The site to be bound mixes two kinds of chemistry: its helices expose leucines, which favor burial, beside arginines, an aspartate and an asparagine, which need water or polar partners. A binder has to cover the first kind without stranding the second. The target is a tetratricopeptide repeat-containing protein from Actinomycetes, possibly just one domain of it, and the binder is a 125-residue nanobody.

Target sequence: MPMTVAGLYPSLHLNLGDCYRRLGDLDLARAHLHRAEAGMAELADDDYGRLIKSGLDRLAEQLTAG

Starting nanobody: DVQLVESGGGSVQAGGSLRLSCAASGKTLSNYMMGWFRQAPGKEREGVAAGLSFFDETYYADSVKGRFTVSLDNAENTVYLQMNSLKPEDTALYYCAALKLGYFLGRPSSDDDYWGQGTQVTVSS

Folding the sequences together gives this model.
Amino acid sequence: MPMTVAGLYPSLHLNLGDCYRRLGDLDLARAHLHRAEAGMAELADDDYGRLIKSGLDRLAEQLTAG
Amino acid sequence: DVQLVESGGGSVQAGGSLRLSCAASGKTLSNYMMGWFRQAPGKEREGVAAGLSFFDETYYADSVKGRFTVSLDNAENTVYLQMNSLKPEDTALYYCAALKLGYFLGRPSSDDDYWGQGTQVTVSS
């Protein structure tokens, strides 16, 4: 299934958030997490959308634990 | 498996420059973020600079902006850190790292991250 431009924003920000978390810039990581979360309304409820939602939940958990 | 080999560390006076290199051997690291971390005695390891070229981004810690430059040679699987205007607070063990990008592939962050053994940078006043 082709990914729309709107479907790319949550994945982009999820990956950037994880990168910044691993680099130790937690403020920037949280900013990207929030941007990814804001884009979730644009995602279809399909395998791709569920994978992104799972990643966001994991990143959110990692940022509250650390 | 991949090995990261750092070089270029050493001792310099404040205001001096050093260039760190990190060559990755074993395979091409296309799904990885490559960059530099450092750890001073008694402090947590911190990210210094990284190339996030898939996202057309470069990260620098605030303490090194304008002084350090990271660059990546994909053909040689090598990342460089040019460190200018060095200060005593830059003294640390510097690690090259290749951190696997995971979220695009729908997996948790991987334990397949690679780290060099570190190269010492000592800046005296």

All structures and outcomes here are computed predictions, and none has been checked by experiment. Residues are numbered sequentially along each chain, without an antibody numbering scheme. Each mutant is made from the running best, initially the starting nanobody.

Does mutating tyrosine 103 to leucine and phenylalanine 104 to glutamine weaken or strengthen the binder's association with the target?

Prediction: It does neither appreciably, and the running best stays. In the binder's CDR3 loop, Tyr103 rests against target Leu14, Asp18 and Gly55, while Phe104 makes a backbone hydrogen bond to target Asn15. Leu103 only grazes Asn15, and Gln104 finds no lasting partner. The binder shifts position, which may offset these losses.

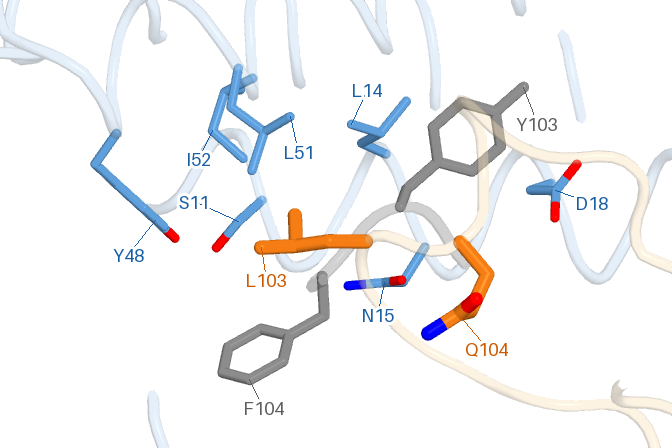
Tyrosine 103 to leucine and phenylalanine 104 to glutamine, with old side chains gray, new ones orange, and target residues including Leu14, Asn15 and Asp18 blue. Dashes in these pictures mark polar contacts in a single prediction; the text goes by what most predictions agree on, which may be fewer bonds.

Is the mutant with leucine 99 to arginine and serine 109 to threonine worse at binding than the running best?

Prediction: Yes, far worse. In CDR3, Leu99 lies against target Arg22, and Ser109 hydrogen-bonds to target Asp18. The mutant cannot be placed reliably on the target. Repulsion between the two arginines is plausible, though the threonine may also contribute.

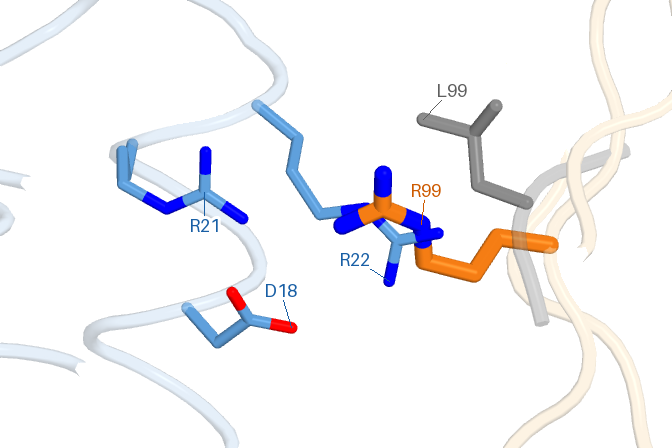
Leucine 99 to arginine, overlaid on the earlier pose, near target Asp18, Arg21 and Arg22.

How would you characterise the impact of proline 108 to serine and aspartate 113 to isoleucine on the bound state?

Prediction: It is greatly destabilised. These CDR3 residues both meet target arginines: Pro108 leans on Arg58, and Asp113 forms a salt bridge with Arg22. No dependable complex emerges afterwards. Isoleucine cannot pair with a charge, and serine may loosen the loop, so either could be responsible.

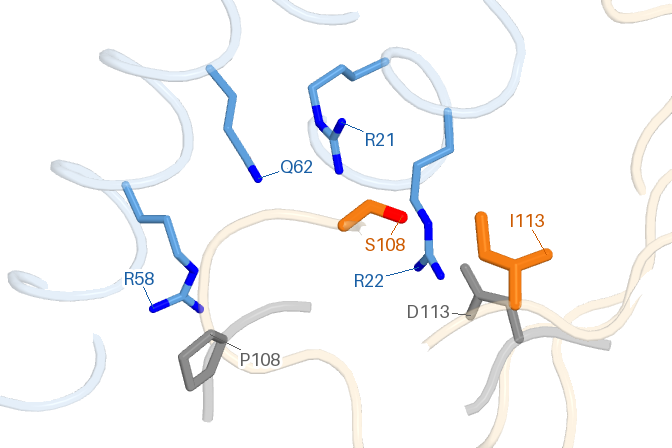
Proline 108 to serine and aspartate 113 to isoleucine, overlaid on the earlier pose, near target Arg22 and Arg58.

Should I expect leucine 99 to glutamate and tyrosine 103 to phenylalanine to leave binding intact, or change it?

Prediction: Change it, much for the worse. The binding geometry becomes uncertain. Glutamate might seem a natural partner for target Arg22, but Leu99 may suit the hydrocarbon stretch of that side chain better than either charge does. The missing hydroxyl at binder position 103 could matter too.

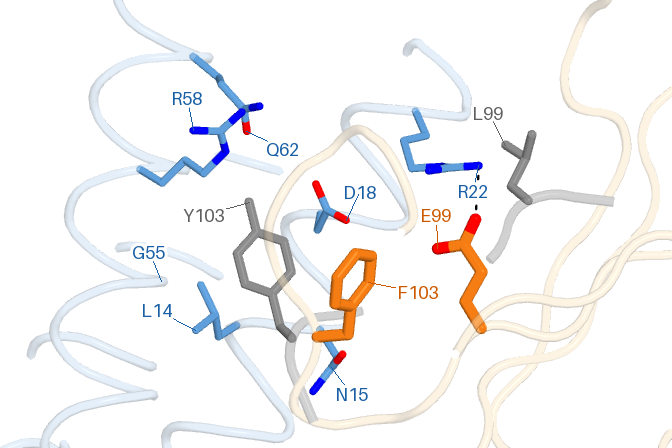
Leucine 99 to glutamate and tyrosine 103 to phenylalanine, near target Leu14, Asp18 and Arg22.

Do alanine 50 to phenylalanine and glycine 102 to serine weaken or strengthen the association?

Prediction: They weaken it. In CDR2, Phe50 touches target Leu23 as alanine did. In CDR3, Ser102 gains a backbone hydrogen bond to target Asn15, which glycine only brushed. However, binder Phe37 and Leu99 both lose contact with target Arg22, perhaps because the bulky new ring crowds this patch.

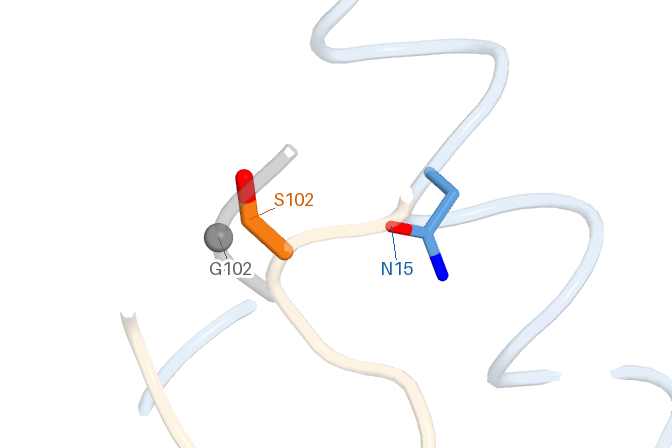
Glycine 102 to serine, beside target Asn15.

With leucine 52 to tyrosine and phenylalanine 104 to tryptophan, does the nanobody bind worse than the running best?

Prediction: Yes, it binds worse. Leu52 in CDR2 sits against target Cys19, and Phe104 has its backbone bond to target Asn15. The mutant has no trustworthy bound arrangement. Both replacements are larger, so crowding is a possible cause.

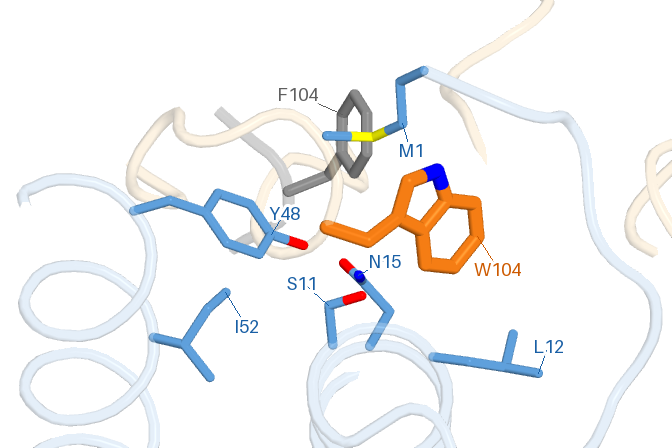
Phenylalanine 104 to tryptophan, near target Leu12, Asn15 and Tyr48.

What do leucine 52 to glutamine and aspartate 113 to asparagine do to the bound state?

Prediction: They destabilise it severely. The binder's placement is left unresolved. Glutamine puts a polar amide where leucine covered target Cys19, and asparagine removes the charge that paired with target Arg22. Either loss could explain the result.

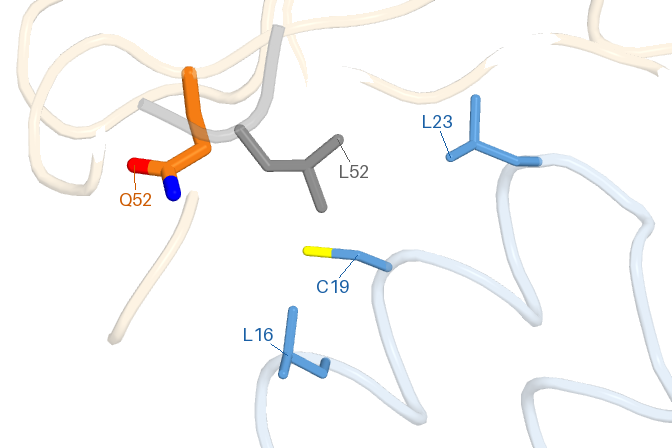
Leucine 52 to glutamine, overlaid on the earlier pose, near target Leu16, Cys19 and Leu23.

Should I expect lysine 100 to isoleucine and glycine 102 to lysine to preserve binding, or change it?

Prediction: Change it, for the better, and this mutant becomes the running best. In CDR3, Ile100 keeps the backbone hydrogen bond to target Arg22. Lys102 turns a glancing contact with target Asn15 into a backbone hydrogen bond, although its charge lies near target Arg21 and Arg22. The new bond and the removal of the charge at position 100 may together outweigh that repulsion.

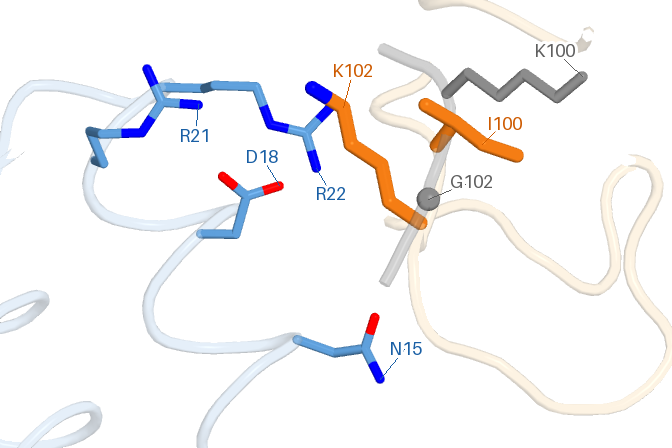
Lysine 100 to isoleucine and glycine 102 to lysine, near target Asn15, Arg21 and Arg22.

Does combining phenylalanine 55 to serine with tyrosine 103 to leucine weaken or strengthen the association?

Prediction: It weakens it greatly. Phe55 in CDR2 covers target Leu12. Binder Tyr103 now nestles among target Leu14, Asn15, Asp18, Leu51 and Gly55, with backbone hydrogen bonds to Asn15 and Tyr48 and another hydrogen bond to Arg58. The mutant yields no convincing complex. Leu103 was tolerated earlier, so the cause may be the serine or a greater reliance on Tyr103 in this design.

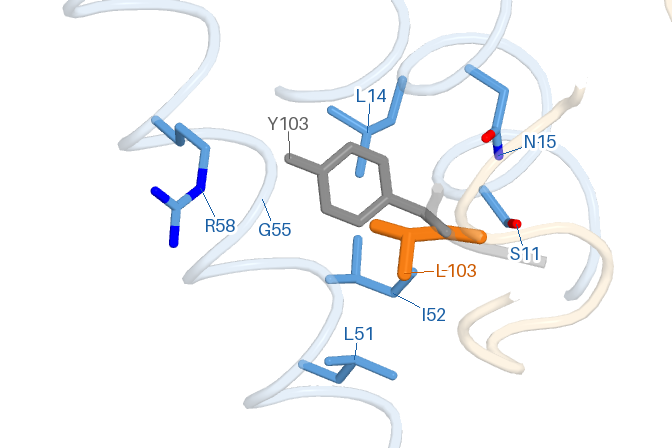
Tyrosine 103 to leucine, near target Leu14, Asn15, Leu51 and Arg58.

Is the mutant with leucine 99 to valine and isoleucine 100 to tyrosine a poorer binder than the running best?

Prediction: Yes, it is poorer. Leu99 reaches both Arg22 and Leu23 on the target, whereas the shorter valine reaches only Arg22. Tyr100 retains the backbone bond to that arginine. Lost hydrophobic contact is a likely cause, though the tyrosine cannot be excluded.

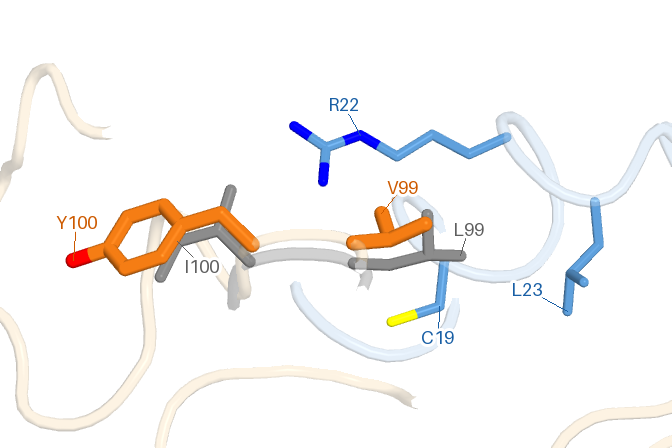
Leucine 99 to valine and isoleucine 100 to tyrosine, near target Cys19, Arg22 and Leu23.

How do tyrosine 103 to aspartate and leucine 105 to tyrosine affect the bound state?

Prediction: It is strongly destabilised. Tyr103 has its broad set of contacts, and Leu105, also in CDR3, rests on target Tyr48. Where the mutant would sit is unclear. Aspartate would bring a negative charge toward target Asp18 and nearby leucines, probably a poor match, while Tyr105 may be too bulky.

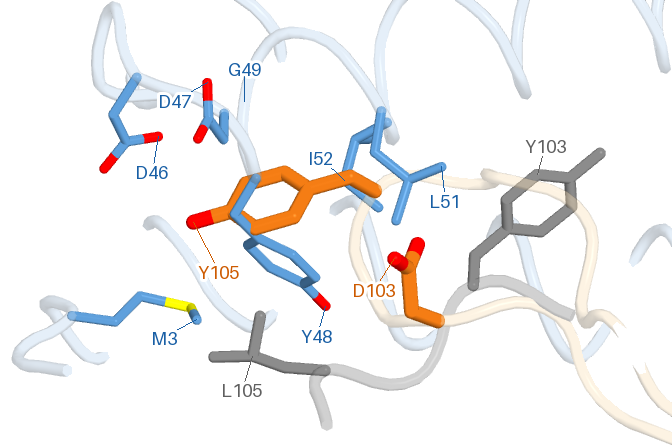
Tyrosine 103 to aspartate and leucine 105 to tyrosine, overlaid on the earlier pose, near target Tyr48, Leu51 and Ile52.

Will leucine 99 to isoleucine and lysine 102 to glycine leave binding intact, or change it?

Prediction: Change it, for the worse. Like valine, Ile99 keeps target Arg22 but loses Leu23. Gly102 gives up the backbone bond to target Asn15, and binder Ile100 loses its own to Arg22. Glycine may let the loop slacken, and branching near the backbone may fit poorly at position 99.

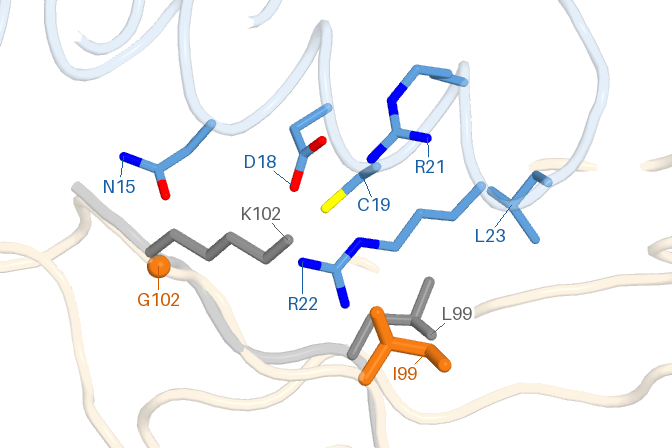
Leucine 99 to isoleucine and lysine 102 to glycine, near target Asn15, Arg22 and Leu23.

Do threonine 58 to valine and tyrosine 103 to lysine weaken or strengthen the association?

Prediction: They weaken it sharply. No reliable binding mode is found. Thr58 in CDR2 only skims target Tyr20, so suspicion falls mainly on position 103, where a flexible cation replaces a well-packed ring near target Arg58.

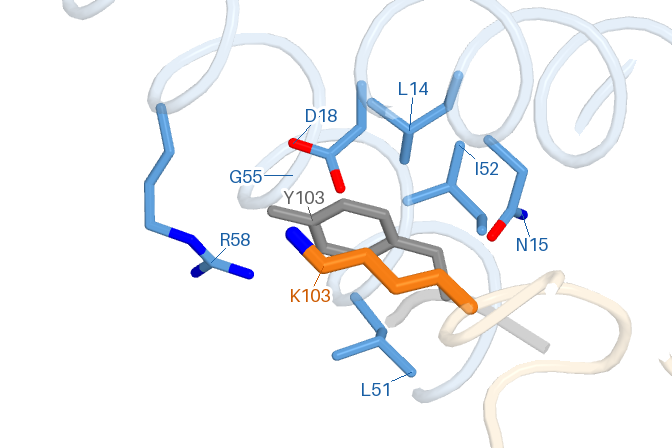
Tyrosine 103 to lysine, near target Leu14, Asp18 and Arg58.

Is the mutant with phenylalanine 55 to isoleucine and glutamate 57 to valine worse at binding than the running best?

Prediction: No, it is better, and it becomes the running best. In CDR2, Ile55 still covers target Leu12. Val57 keeps glutamate's contact with target Leu16 but drops its hydrogen bond to Tyr20. Binder Met33 in CDR1 now reaches target Leu16 too. Compact nonpolar side chains may suit these leucines, though neither mutation can be credited alone.

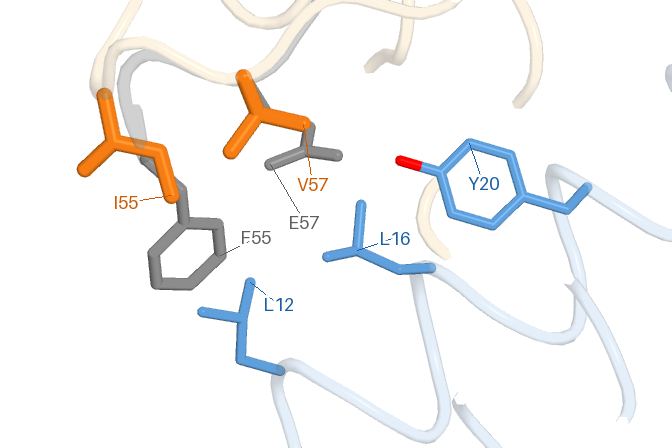
Phenylalanine 55 to isoleucine and glutamate 57 to valine, near target Leu12, Leu16 and Tyr20.

What impact do tyrosine 103 to phenylalanine and aspartate 113 to glutamate have on the bound state?

Prediction: It is destabilised. Phe103 keeps most of tyrosine's target contacts, losing Leu51 and Tyr48 while adding a backbone bond to Ser11. Glu113 scarcely meets target Arg22, so the salt bridge disappears despite the conserved charge. New contacts from binder Leu99 to target Cys19 and binder Asp112 to target Arg22 apparently do not compensate.

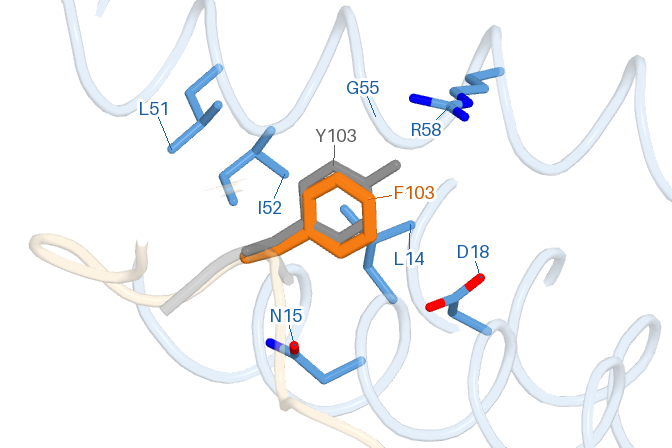
Tyrosine 103 to phenylalanine, near target Leu14, Asn15, Asp18 and Leu51.

Should I expect tyrosine 59 to histidine and tyrosine 103 to phenylalanine to leave binding intact, or alter it?

Prediction: Alter it, for the worse. In CDR2, His59 retains target Tyr20, Leu23 and Asp25 but misses Leu28. Binder Gly47 loses its backbone bond with target Leu23, and binder Val57 parts from target Leu16. Phe103 preserves tyrosine's contacts here, which points to the histidine without proving it responsible.

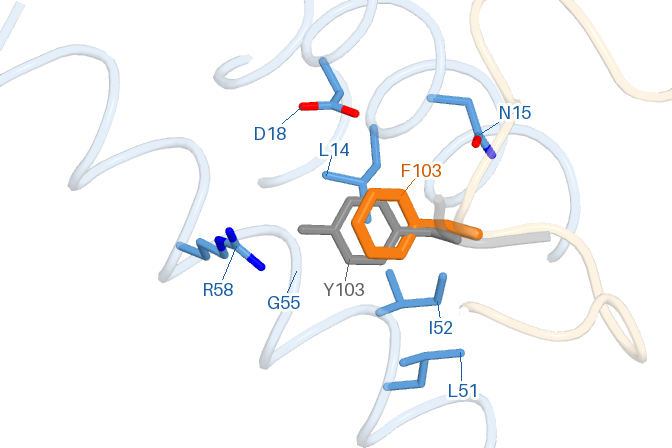
Tyrosine 103 to phenylalanine, near target Asn15, Leu51, Gly55 and Arg58.

The best design overall carries phenylalanine 55 to isoleucine, glutamate 57 to valine, lysine 100 to isoleucine and glycine 102 to lysine. It is predicted to bind far better than the starting nanobody, with moderate confidence in the modelled interface.

Final nanobody: DVQLVESGGGSVQAGGSLRLSCAASGKTLSNYMMGWFRQAPGKEREGVAAGLSFIDVTYYADSVKGRFTVSLDNAENTVYLQMNSLKPEDTALYYCAALILKYFLGRPSSDDDYWGQGTQVTVSS

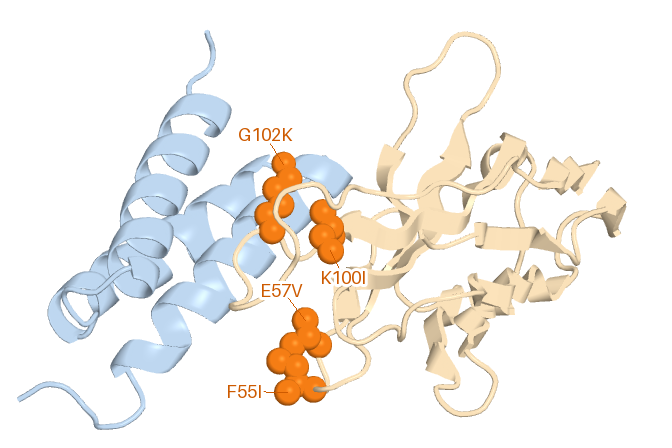
The whole final complex, with the target pale blue, the binder pale orange and side chains that differ from the start as orange spheres.

Against this target, the predictions favor nonpolar cover for the leucines: binder Ile55 and Val57 over target Leu12 and Leu16, and binder Phe37, a small Ala50, Tyr59 and Leu99 around target Leu23. They favor an aromatic ring at binder position 103, with tyrosine the safest choice. For the polar groups, they favor backbone hydrogen bonds from binder positions 100, 102 and 103 to target Arg22, Asn15 and Tyr48, plus aspartate at binder position 113 to pair with Arg22.

Because mutations come in pairs, lessons about single positions remain inferences. With that caution, the predictions argue against charges at binder positions 99 and 103, valine or isoleucine at 99, extra bulk at 50 or 52, polar replacements at 52 or 55, a smaller ring at 59, and even conservative substitutes for Asp113.